# Fitting a minibinder to a DUF4440 domain-containing protein

A phenylalanine juts from a helix of our target, a DUF4440 domain-containing protein, and meets hydrophobic side chains from the first two helices of a 70-residue minibinder. The binder's third helix lies against a nearby target loop.

Target sequence: MTDAIKKLFEEYEKAFNALEVEKQVALFAEHFISAGPLGSIALGRDEFARMAGKAAQFYRSVGQTSVKILRMDETAISGEYSMVKVRWGATFAKTGNKLIEFDVTYFIQKTGPEPKIIMFIAHQDEERAMKELGLLG

Starting binder: QTRMERRLDAFDRYMDRLIALAEAAPPLSEPMQRIVELVPGSNLAEVLLVAQRIVDELDIDEDGRPRRRR

Folding the sequences together gives this model.
């Protein structure tokens, strides 16, 4: 694990836990790709800040009590790029603090003064999950 | 209004719906508890790809209960 990568994700974990949206967004490149089973989309920081702000309102409404990195594995791609697989764990008061785990794979660009997230891939298929709950047709 | 702006507006409506449901009915209904367990693993940007459909098809009532199935 590269020290710079470890520090980046320590900052991300702290910002996510505190719901500090500007600090979360600052860890991302000015433009980056979000991807998952439903496809991919290119985003700017302003667009992400808007989305993260709304997500923070939701997490407050359900009583977020903890967000932690449970496991993190770095694979260097080159001197300039790393892939980092992260397993997150979250708890919310309104669900009785049940531990909710999910995986995200991040791609980090190390060529600038600080490492930045340039892409992330969520592993969960939200459409399938919503259909299984009976909330989508 | 651009395509991205429409997607962000739909995403905002989706999240506002969830926030309203989470605040309106303590304790949370069983469907809302399952949604809360799902949301952290959802890629919020990925939701933009389907946000309008999710908003139009989110099948729970004002109290957070499932409506009839189709």

All structures and outcomes here are computed predictions, with no experiment behind them. Each variant is built on the best design so far, the incumbent, and compared with it. Residues belong to the binder unless marked as the target's.

## The binder's central loop and surrounding helices

R7A+S42N+L44G ranks far worse than the start. Originally, R7 rests on target I41, while in the central loop S42 hydrogen-bonds to target E126 and L44 meets target M51 and A55. The variant has no reliable placement. Glycine removes hydrophobic bulk and loosens the backbone, but any of these changes could be responsible.

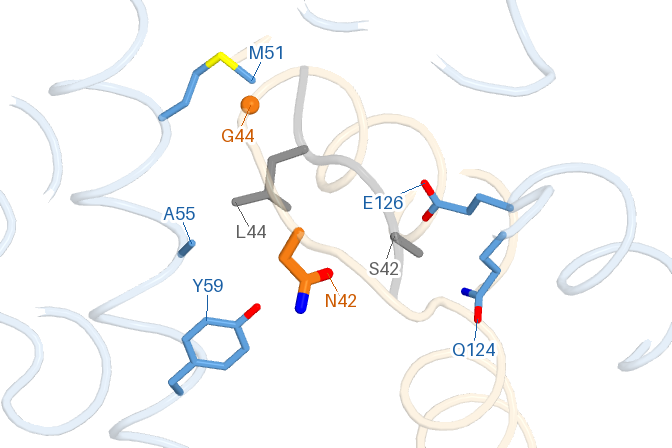
S42N and L44G overlaid on the earlier pose, with old side chains gray, new ones orange, and target residues including M51, A55 and E126 blue. Each close-up shows one of several predicted models, with close polar atoms joined by dashes; the text follows the consensus of the predictions, so the two can differ.

I35L+E37Q+A45P comes out far behind in the prediction, with its position on the target uncertain. In the incumbent's second helix, I35 has no steady partner and E37 only grazes target K98 and I100. Loop residue A45 touches target S34 and L43, and proline there might distort the backbone.

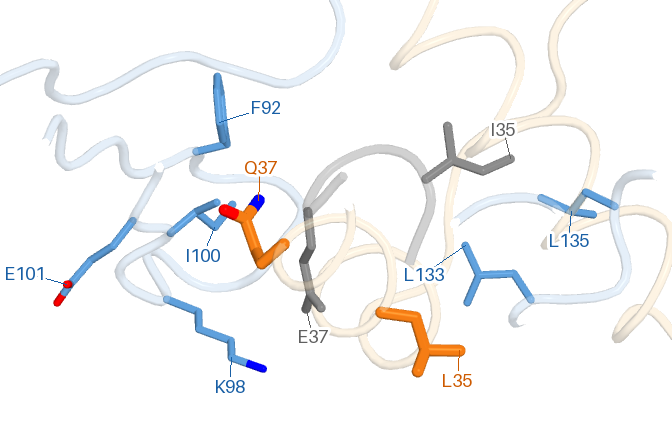
E37Q and I35L on the earlier pose, near target K98, I100 and L133.

M4I+M15L+V50T is predicted to destabilize the complex greatly. Beforehand, M4 contacts target I41 and E47, M15 lies against target K54 and F58, and V50 meets target L38. Branched replacements may fit less easily than helix 1's flexible methionines, though no dependable structure emerges to confirm this.

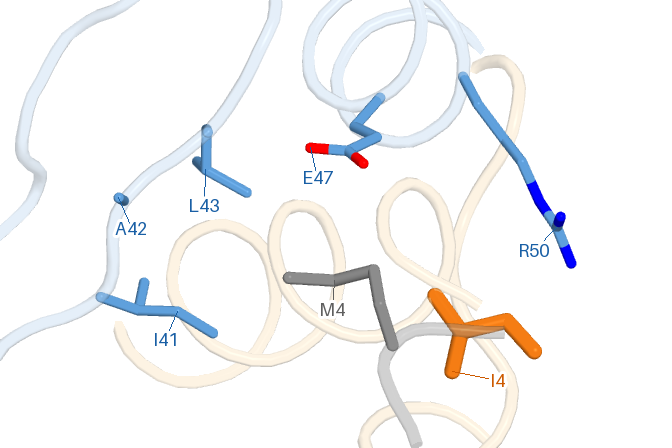
M4I on the earlier pose, beside target I41, L43 and E47.

E37R+N43G+E46Q ranks better and becomes the incumbent. R37 now rests on target I100 and makes a backbone hydrogen bond to target Q124. G43 gives up the asparagine's hydrogen bonds to target S34 and A35, along with its packing. In helix 3, Q46 keeps the hydrogen bond to the backbone of target L38 and adds one to target G39. An amide can both donate and accept hydrogen bonds, which may suit that loop, but the credit cannot be divided.

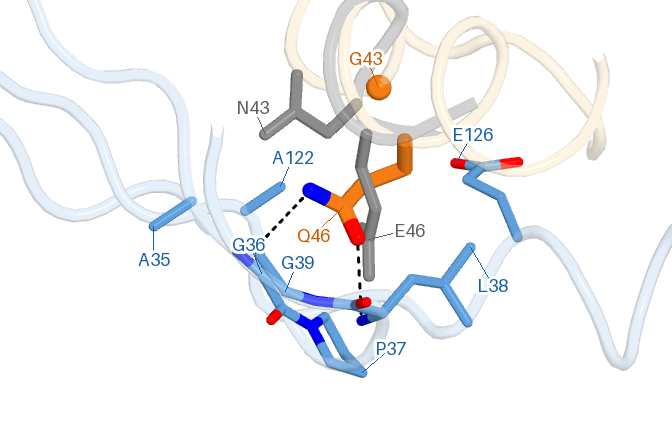
E46Q and N43G with target A35, G36, L38 and G39.

## Helix faces and the target's loops

With R7Y+L21R+E23D, the design ranks far worse and cannot be placed confidently. In the incumbent's first helix, R7 and E23 brush target I41 and K94 respectively, while L21 leans on target L135. Putting a charge into that leucine pairing is one plausible cost.

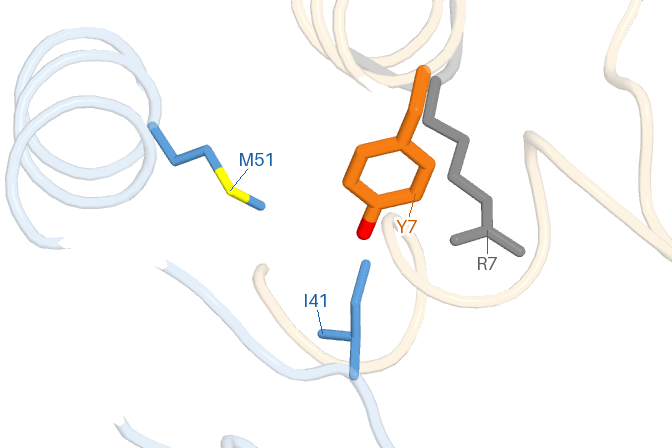
R7Y with target I41 and M51.

L38R+Q46N+L48R falls far behind in the prediction. Binder L38 normally nestles against target A129, M130 and L133, and L48 against target I41 and M51. Arginines probably suit these greasy patches poorly, and the shorter N46 may not reach the target backbone. The new contacts remain unresolved.

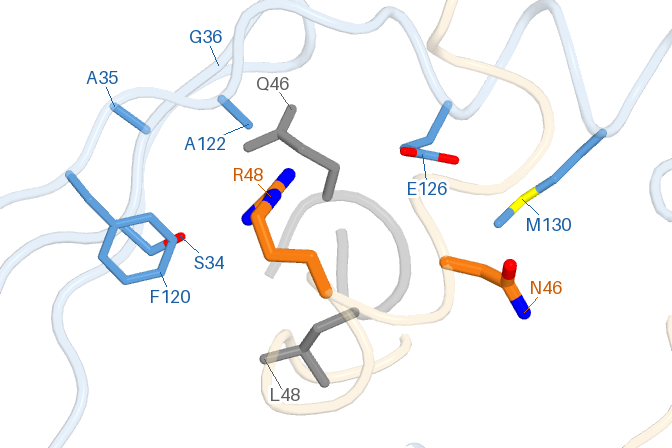
Q46N and L48R on the earlier pose, with target G36, F120 and E126.

A large destabilization is predicted for F11L+L18E+Q46L, which yields no trustworthy arrangement. It removes an aromatic ring from target M51 and K54, puts a carboxylate where leucine meets target F58, and takes away Q46's hydrogen-bonding amide. Each could contribute.

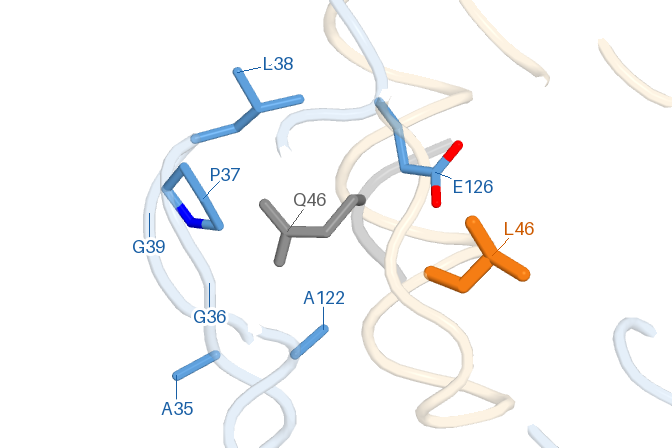
Q46L on the earlier pose, beside target G36, L38 and G39.

L8W+V36Q+L38D also ranks far worse, leaving the binding geometry unclear. The incumbent's L8 fits among target E47, R50 and M51, where tryptophan may be too bulky. V36 sits against target V62, F92, T95 and I100. Making both it and binder L38 polar probably undermines helix 2's hydrophobic face.

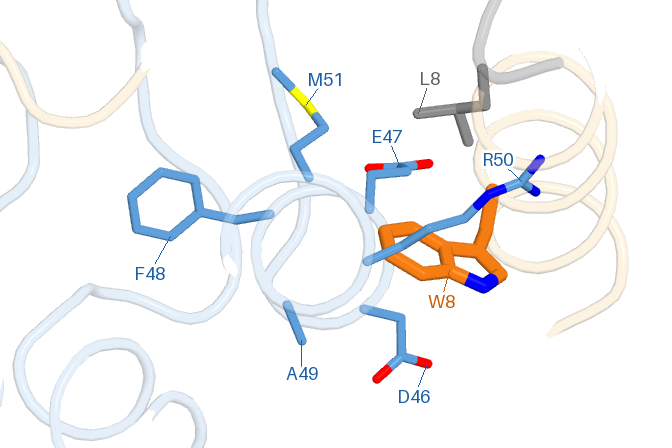
L8W on the earlier pose, among target E47, R50 and M51.

The prediction puts E23Y+I35V+Q46M far behind. Y23 gains contact with target S61, and position 35 switches from target F58 to target L133. M46 touches target E126 but loses glutamine's hydrogen bonds to the backbone of target L38 and G39. That suggests a polar tip matters at position 46, although the change is not isolated.

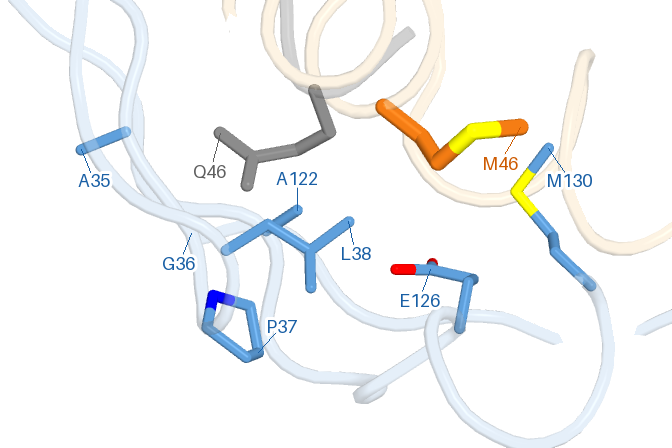
Q46M with target G36, L38 and E126.

L8T+A22R+L48M is predicted to destabilize the complex sharply, and no clear docking emerges. Threonine offers less hydrophobic surface to target M51, while arginine may crowd the spot where A22 skims target F58, S61, V62 and K94. M48 stays hydrophobic but reshapes a side chain facing target I41 and M51.

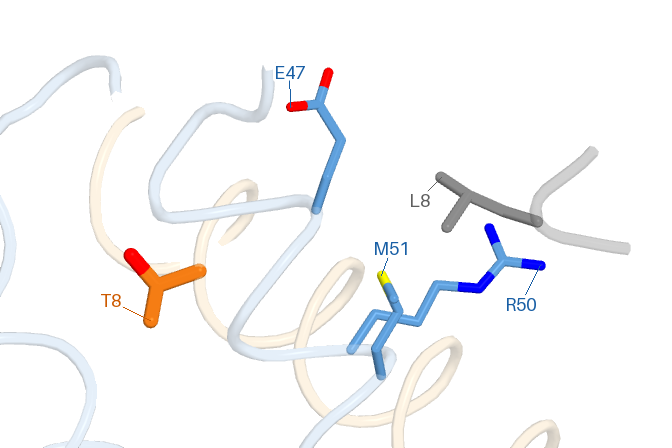
L8T on the earlier pose, facing target E47, R50 and M51.

## Around the target's aromatic residues

S42N+V47F+L49V ranks worse. Position 42 moves from target V104 to target F120, and F47 retains valine's contact with target M130. The shorter V49 still touches target L38 but no longer reaches target G39 or I41. These shifts offer no clear explanation.

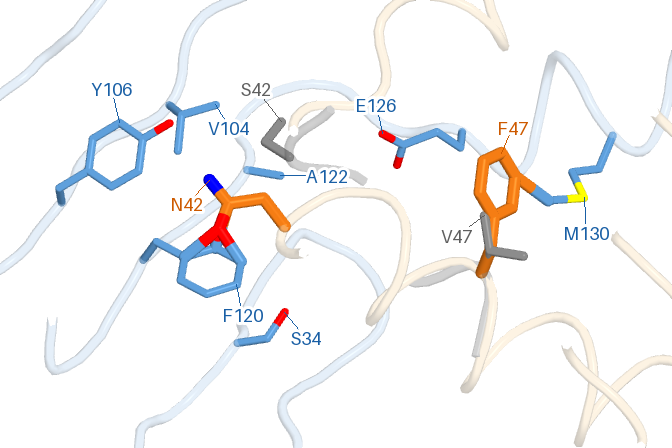
S42N and V47F with target V104, F120 and M130.

L8Y+V36I+L44I comes out behind in the prediction. I36 adds contacts with target F58 and Y59, including a backbone hydrogen bond to the latter, and I44 exchanges target A55 for target F48. Y8 hydrogen-bonds to target E47 but loses target M51. The lost packing may outweigh the additions.

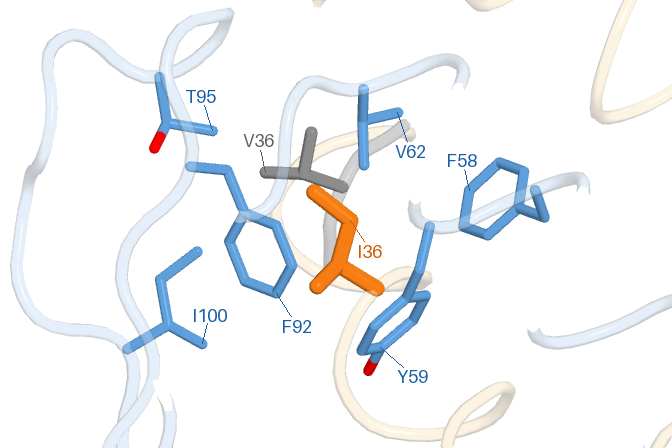
V36I among target F58, Y59, V62 and F92.

P40V+L49G+Q52R comes out ahead in the prediction, and all three changes carry forward. V40 keeps proline's contact with target F102, leaves target E126 and gains target Y59 and F92. Neither G49 nor R52 has a steady target partner, so L49's packing appears dispensable here. Valine's fit among aromatic rings is a plausible explanation, though effects within helix 3 cannot be excluded.

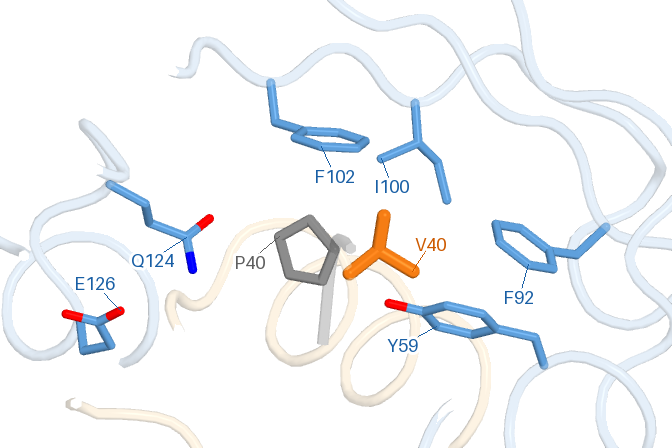
P40V with target Y59, F92 and F102.

## Polar contacts along the outer helices

P26G+Q46E+G49Q ranks about the same, so the incumbent stays. Loop position 26 still only grazes target K94, and Q49 brushes target L38. E46 hydrogen-bonds to the backbone of target L38 instead of target G39, while sitting near the like charge of target E126. Retaining a bond to this loop may be why glutamate is tolerated.

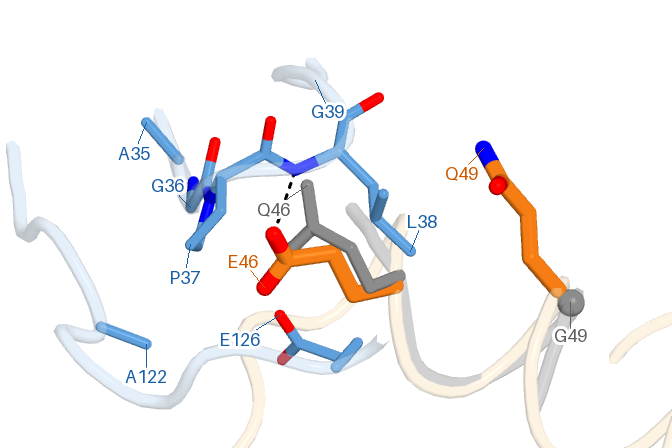
Q46E and G49Q with target L38, G39 and E126.

L8H+D9E+A22S is predicted to destabilize the complex. Like tyrosine earlier, H8 hydrogen-bonds to target E47 but loses target M51. E9 keeps aspartate's charge yet drops the salt bridge to target R50. S22 preserves alanine's contacts with target S61 and K94, making the other two changes likelier causes.

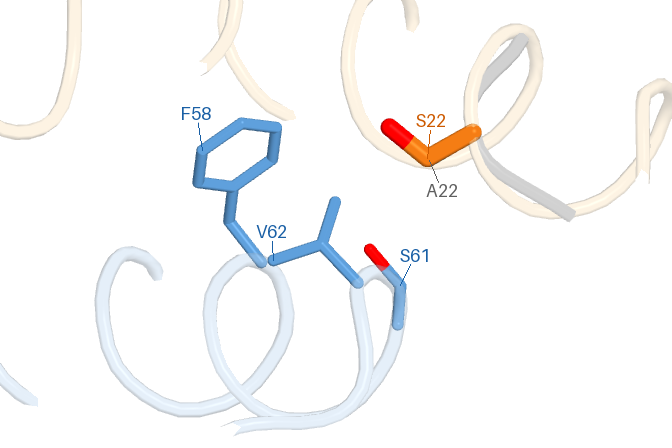
A22S beside target F58, S61 and V62.

D16P+E23Y+R37N ranks far worse, with no convincing placement. Proline removes D16's salt bridge to target K54 and may kink helix 1. The other changes put a large ring near target S61 and K94 and shorten the side chain resting on target I100, so the cause remains open.

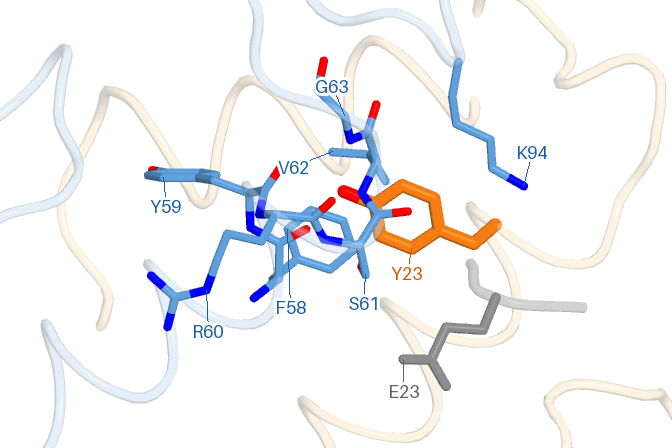
E23Y on the earlier pose, near target S61, V62 and K94.

## The whole interface

The best design carries E37R+P40V+N43G+E46Q+L49G+Q52R. It ranks far better than the start, and its interface is predicted with confidence.

Final binder: QTRMERRLDAFDRYMDRLIALAEAAPPLSEPMQRIVRLVVGSGLAQVLGVARRIVDELDIDEDGRPRRRR

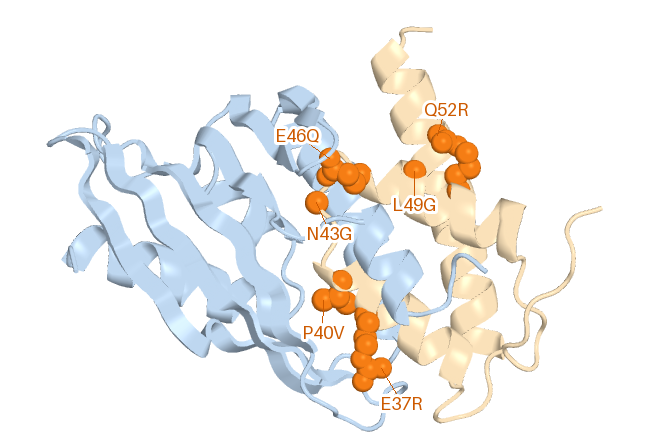
The final complex, with the target pale blue, the binder pale orange and side chains that differ from the start as orange spheres.

Because every variant bundles changes, lessons about single positions are inferences. Along helix 1, the predictions favor hydrophobic L8 and F11 against target M51, and M15, L18 and I19 against target F58. Beside them, aspartates at 9, 12 and 16 pair with target R50 and K54.

In helix 2, they favor valines at 36, 39 and 40 against the target's aromatic residues, and leucine at 38 beside target A129 and M130. Loop residue L44 adds hydrophobic packing. In helix 3, glutamine or glutamate at 46 reaches the target's loop backbone, and R53 pairs with target E127. Positions 43 and 49 can do without side chains.

The predictions argue against charges at hydrophobic positions 18, 21, 38 and 48, prolines at 16 or 45, a shorter or nonpolar side chain at 46, and replacing the leucines at 8 and 44.